The target is 7,8-dihydroneopterin aldolase from Lactobacillales.

Target sequence: MYTIRVQNMQFHGHIGVLPEEKKVGQTLQVDLEVVINAVPVADQLASTVSYGDFYPIVEKIIDENHVNLVETLAQKILTAIKQLDSRIQTVTVRIRKLNLPVDGVFNNVEIEMKQS

Starting nanobody (VHH), numbered sequentially along the chain: QVQLVESGGGLVQAGGSLRLSCAASGSTADIIPMGWYRQAPGKQRELVAAISRSGRINYGDFVKGRFTISRGNAKNTVYLQMNSLSVEDTAVYYCAALNIDSDYNVKRYWGQGTQVTVSS

This is the structural model for those sequences.
């Protein structure tokens, strides 16, 4: 069993409840952690569960979904990535919004969701 | 269903070039990330290059600038330009595509493969 991590994928997404968030959009940062129920076979196991497929899936979901909640986006990502290979046991996604129209001084809010 | 047909393989001398083509047909959803994998005798299938809907490209580490993937105008065709070929590039090259439907169900499709043989 091993874990593939794709850290800090960046996208321009149109999510949030505010009209400006949906119209202008913002940078989203996405992490994926994918736990694979398989034993490494020489240097070639990664060729059968390719992390190169993760980015296009996440990109399509973000580009096509102008939703209110980051959690909705995260759930769609989990469902799609989980289907990529039957050996995938657990998918964790983290999505960060960098600029939030709320009181406080902080860099971002991060939502983490997991699906087994 | 998606069907993938490769062409352009063959015999070439070391240092030479080949251009592979792959055409997708059937239920080719608006956007299919597509790419190339290869499998040499006795080895596992490995990524050569992949190109996303937006044009993002990934190459396998062994490519080292020698190969270029591109997408045709109709977006259902991908090409692999292979330069500076060596005997280690001898393999069956497979076109691959991911179909991601409107409900985000994911399925991978493979072509039949095209043989590339590099002679010294």

All structures and outcomes described here are computed predictions, not experimental measurements.

## Variant 1: S54H

The starting design is the first reference. In its CDR2, S54 hydrogen-bonds to target E59, and this variant makes it a histidine. Per the model, binding after S54H moves downward relative to the reference. No reliable bound structure emerges, so the new contacts are unknown. The ring may be too bulky to meet E59 as the small hydroxyl does.

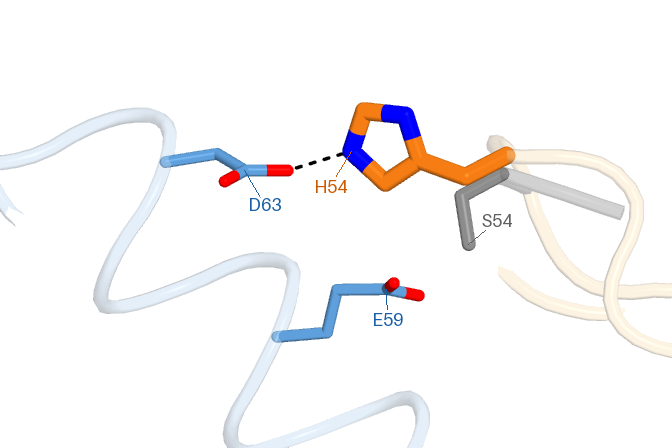
S54H near target E59 and D63, with the old side chain in gray, the new one in orange and target residues in blue. These views use one predicted model apiece and draw its polar contacts as dashes; the text follows the consensus of the predictions, so the two can differ.

## Variant 2: N58V

N58V replaces a CDR2 asparagine that only grazes target G52. Predicted binding to the target after this mutation is greatly improved, and the variant becomes the reference.

V58 packs against target Y51 and G52, a surface that probably suits a compact nonpolar group better than an amide needing hydrogen-bond partners. Elsewhere, binder Q44 and R108 gain hydrogen bonds to the backbone of target A46 and T48, respectively, and binder W110 settles against T48.

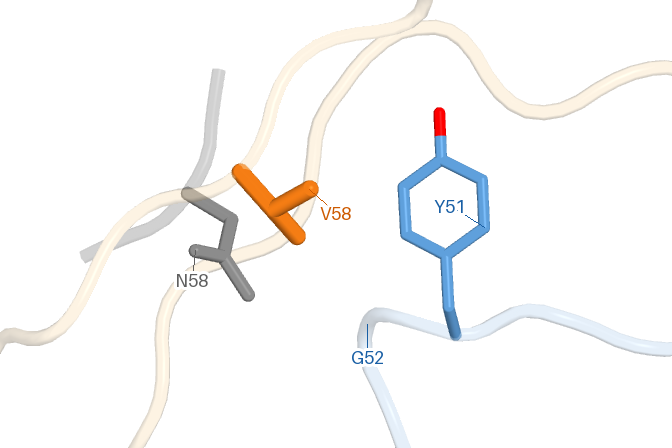
N58V with target Y51 and G52.

## Variant 3: R108F

R108, in CDR3, forms a salt bridge with target D53 as well as its hydrogen bond to the T48 backbone. Under R108F, the computed affinity of this binder moves sharply downward. The model cannot place the variant with confidence. Phenylalanine has neither a charge nor a side-chain donor, so it likely forfeits both interactions.

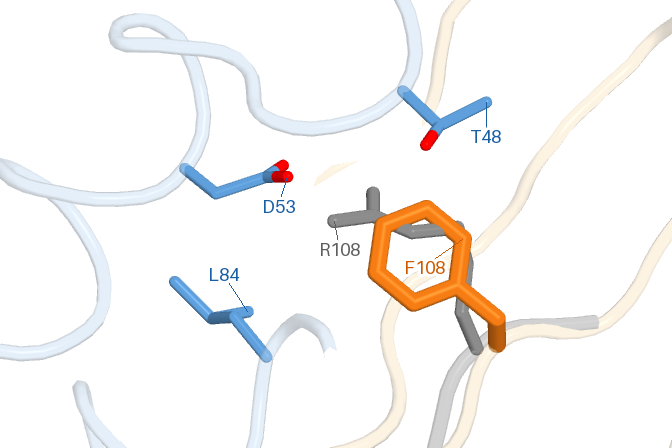
R108F laid onto the reference pose, with target T48, D53 and L84.

## Variant 4: R108Y

R108Y puts tyrosine in place of the same arginine, the partner of target D53 and T48. The prediction is that this leaves the binder holding the target far less tightly. There is no trustworthy pose to inspect. Tyrosine can donate a hydrogen bond, but a neutral hydroxyl on a rigid ring seems a poor substitute for a flexible, positively charged side chain.

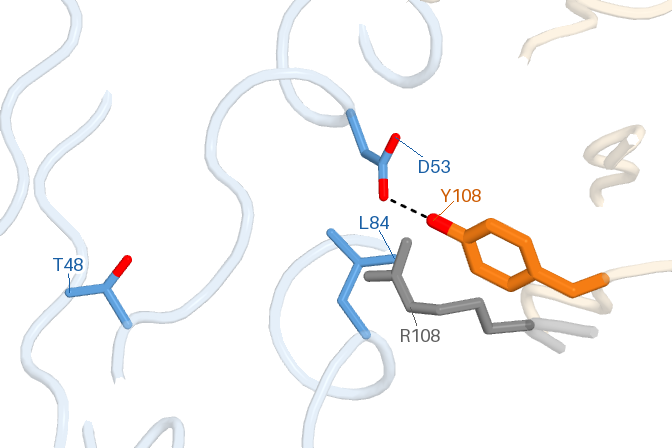
R108Y with target T48, D53 and L84.

## Variant 5: I100F

I100, in CDR3, rests against I57 and K60 on a target helix. For the I100F variant, the modelled interface binds much worse. Its bound arrangement is uncertain. Both side chains are hydrophobic, which points to size or shape: the ring probably needs more room than the helix allows.

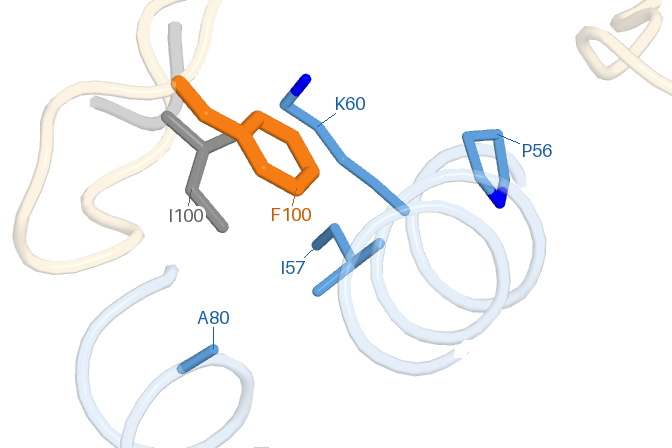
I100F with target P56, I57, K60 and A80.

## Variant 6: N105T

N105T alters a CDR3 residue that makes only glancing contact with target Q83. The variant is expected to show binding about on par with the reference, and it is not carried forward.

T105 is just as marginal to Q83. Binder Y104 gains packing against target N65, while binder Q44 loses its hydrogen bond to the target A46 backbone. Neither side chain at position 105 appears to contribute much.

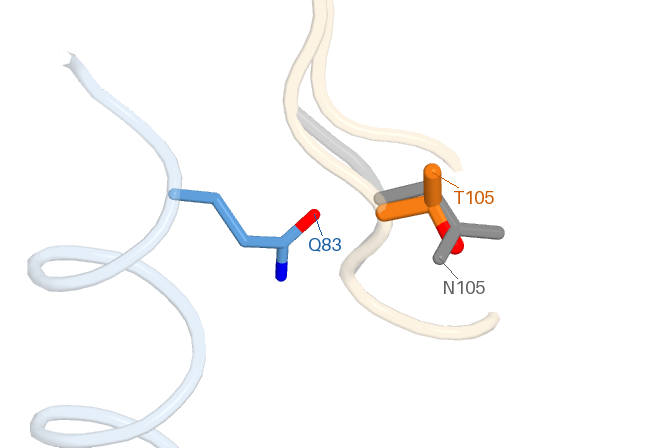
N105T beside target Q83.

## Variant 7: I100V

I100V removes one carbon from the CDR3 side chain lying against target I57 and K60. Per the model, binding moves upward. This is the new reference, carrying N58V and I100V.

V100 still packs against K60 but no longer against I57, so the contacts alone do not explain the gain. Taken with the phenylalanine result, it suggests a tight space where a smaller residue lets the loop sit more comfortably.

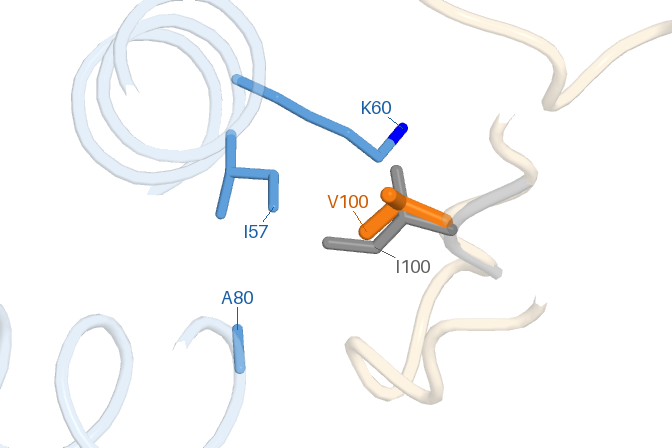
I100V with target I57, K60 and A80.

## Variant 8: S54T

S54T adds a methyl group to the CDR2 serine that hydrogen-bonds to target E59. Predicted binding after the mutation is essentially unchanged, and the reference keeps serine.

T54 preserves the bond to E59, although a backbone hydrogen bond between binder R45 and target S47 disappears. A small hydroxyl-bearing residue seems to be what matters here, and threonine supplies one.

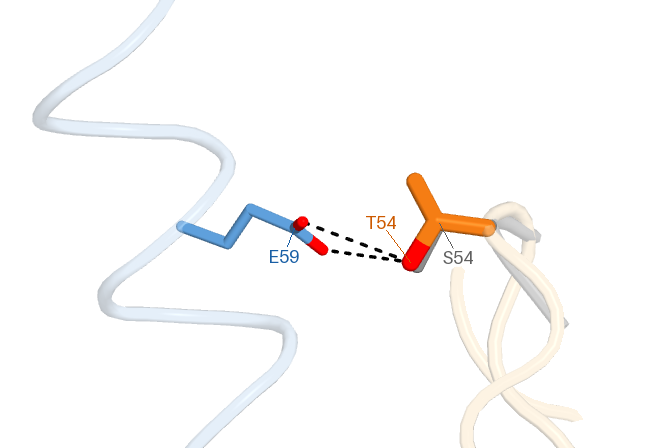
S54T beside target E59.

## Variant 9: P33Y

P33, in CDR1, sits against target P56. Under P33Y, the modelled affinity does not move appreciably, and the reference stands.

Y33 contacts target G52 and D53 instead. Binder V106 gains packing with target L84, and the backbone bond between binder R45 and target S47 is lost. The variant may simply trade one set of contacts for another of similar value.

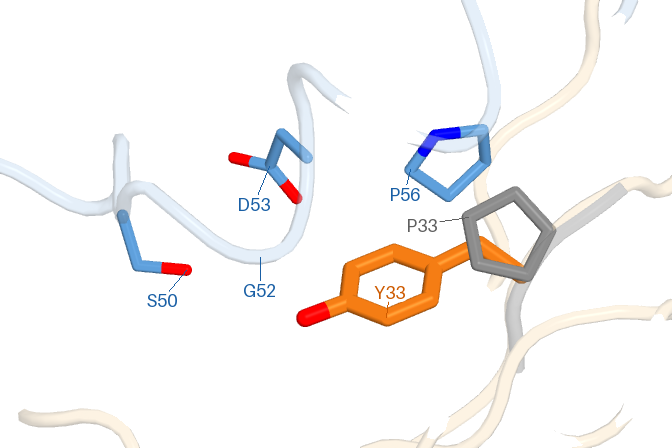
P33Y with target S50, G52, D53 and P56.

## Variant 10: I32F

I32F changes a CDR1 isoleucine nestled among target P56, I57 and K60. By the prediction, it leaves the binder gripping the target much less tightly. The model finds no convincing placement for the complex. Position 32 faces the same stretch of helix as position 100, and an aromatic ring plausibly crowds it from here too.

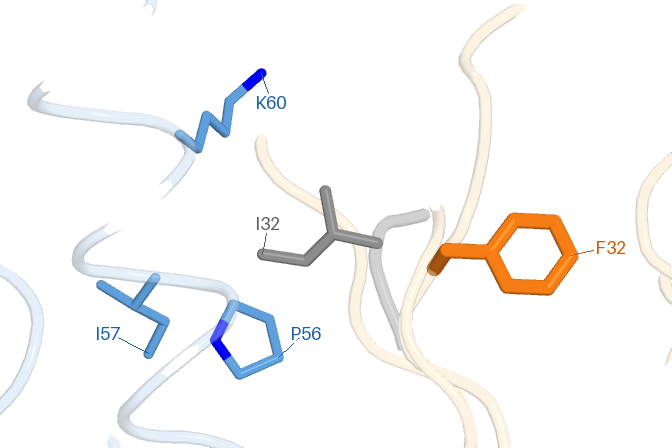
I32F laid onto the reference pose, with target P56, I57 and K60.

## Variant 11: S54L

S54L swaps the CDR2 hydroxyl that bonds to target E59 for a branched hydrocarbon. For this variant, the interface is predicted to bind far worse.

L54 lies against E59 but cannot hydrogen-bond to it. Binder Q44 and R45 also lose their bonds to the backbone of target A46 and S47, and binder V58 loses contact with target Y51. Covering a carboxylate without offering it a polar partner is probably costly, and the distant losses suggest that the binder shifts.

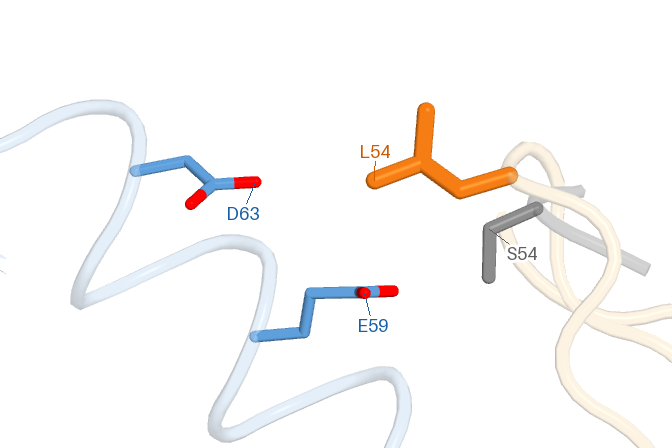
S54L with target E59 and D63.

## Variant 12: V58M

V58M lengthens the CDR2 side chain that packs against target Y51 and G52. The variant is expected to show weaker binding than the reference, so valine stays.

M58 touches the same residues, leaving the drop unexplained by contacts. One possibility is that flexible methionine loses more freedom on binding than short, branched valine does, with no added partner to repay the cost.

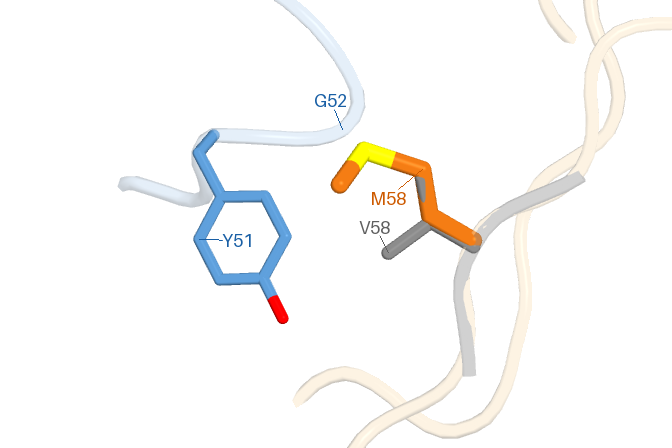
V58M with target Y51 and G52.

## Variant 13: V106L

V106, in CDR3, fits against target A80 and Q83 and makes a backbone hydrogen bond to Q83. Per the model, binding after V106L moves steeply downward. The pose is too uncertain to assign contacts. Leucine is longer and branches farther from the backbone, so it may push the loop off this helix and disrupt the hydrogen bond.

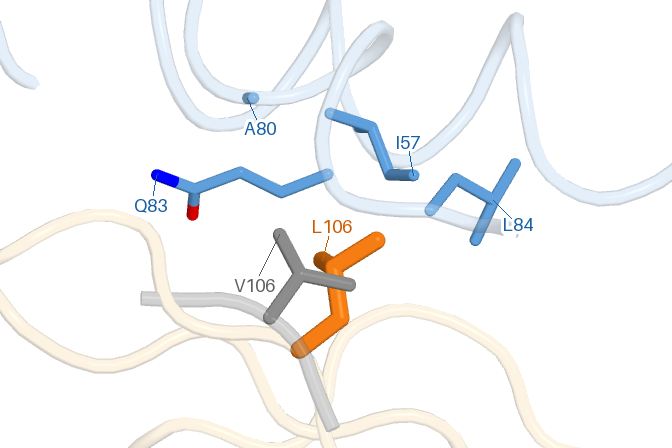
V106L with target I57, A80, Q83 and L84.

## Variant 14: P33V

P33V replaces the CDR1 proline that touches target P56. Computed binding after this mutation is improved, and P33V joins N58V and I100V in the reference.

V33 keeps the P56 contact, while neighboring binder I32 loses its packing against target K60, so the contacts offer no clear explanation. Valine may fit P56 better or relax the loop backbone. Removing proline is apparently not enough by itself, since tyrosine brings no gain.

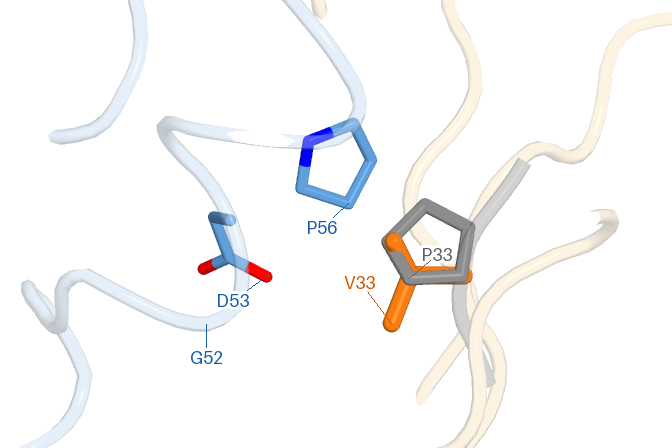
P33V with target G52, D53 and P56.

## Variant 15: R108N

R108N puts a short, neutral amide where the CDR3 arginine reaches target D53 and the T48 backbone. Under this mutation, predicted affinity moves downward.

N108 makes neither interaction and only brushes target L84. Binder framework residues K43, Q44 and E46 also lose contacts with the target's Q44. Polarity alone seems insufficient without arginine's reach and charge.

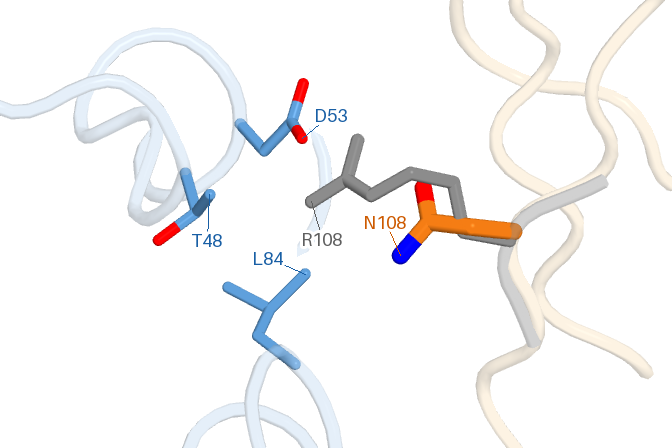
R108N with target T48, D53 and L84.

## Variant 16: R108E

R108E reverses the charge of the CDR3 residue that pairs with target D53 and bonds to the T48 backbone. In the model, this leaves the binder holding the target far less tightly, and the reference keeps arginine.

E108 sets a negative charge close to D53, likely turning attraction into repulsion. Another like-charge pair appears between binder R53 and target K60. Binder Q44 also loses its packing against target V41, and binder E46 its hydrogen bond to target Q44.

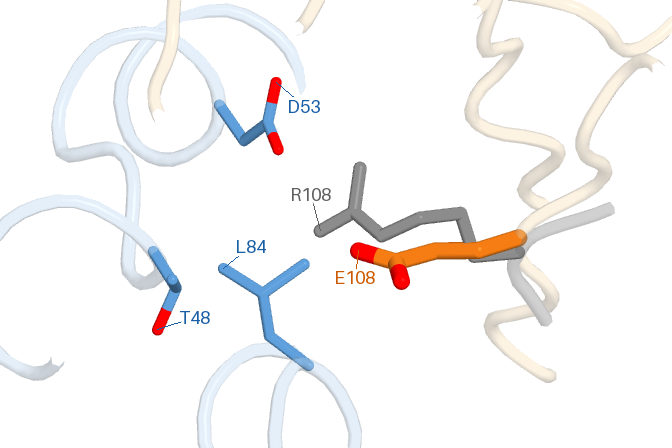
R108E with target T48, D53 and L84.

## The final design

The best design overall is variant 14, which carries P33V, N58V and I100V. It is predicted to bind far better than the start, with a confidently modelled interface.

Final sequence: QVQLVESGGGLVQAGGSLRLSCAASGSTADIIVMGWYRQAPGKQRELVAAISRSGRIVYGDFVKGRFTISRGNAKNTVYLQMNSLSVEDTAVYYCAALNVDSDYNVKRYWGQGTQVTVSS

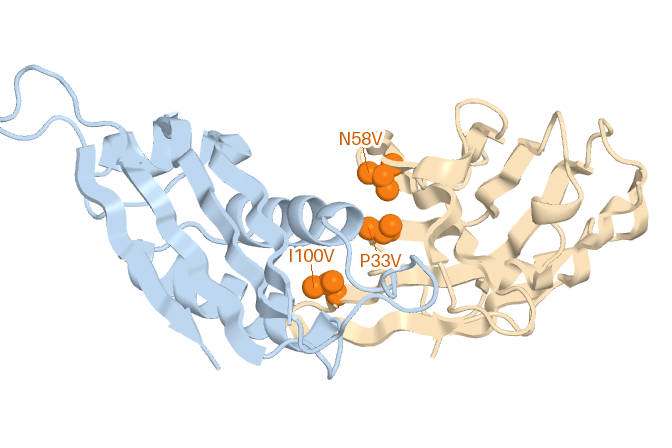
The whole final complex, with the target in pale blue, the binder in pale orange and the side chains that differ from the start as orange spheres.

## What this target wants from a binder

The predictions favor compact aliphatic side chains against the target's helices. Valine at binder position 58, facing target Y51 and G52, gives the largest predicted gain. Valine is also preferred at position 33, against target P56, and at position 100, against target K60. Binder I32 and V106 are best kept, though each is compared with only one alternative.

Among polar contacts, the predictions favor arginine at binder position 108, where it engages target D53 and the T48 backbone, and serine or threonine at position 54 for a hydrogen bond to target E59.

Other binder residues support the modelled interface but are not varied, so their preferences are unknown. Y104 makes extensive contacts around target K60, I61, E64 and N65, L98 lies against target D53, I57 and L84, and R56 engages target Y55. Framework residues, including Q44 and W110, hold the target loop between V41 and T48.

The predictions argue against added bulk at binder positions 32, 100 and 106, methionine or asparagine at 58, histidine or leucine at 54, and aromatic, short neutral or acidic residues at 108. Threonine at 105 and tyrosine at 33 are tolerated but bring no predicted benefit.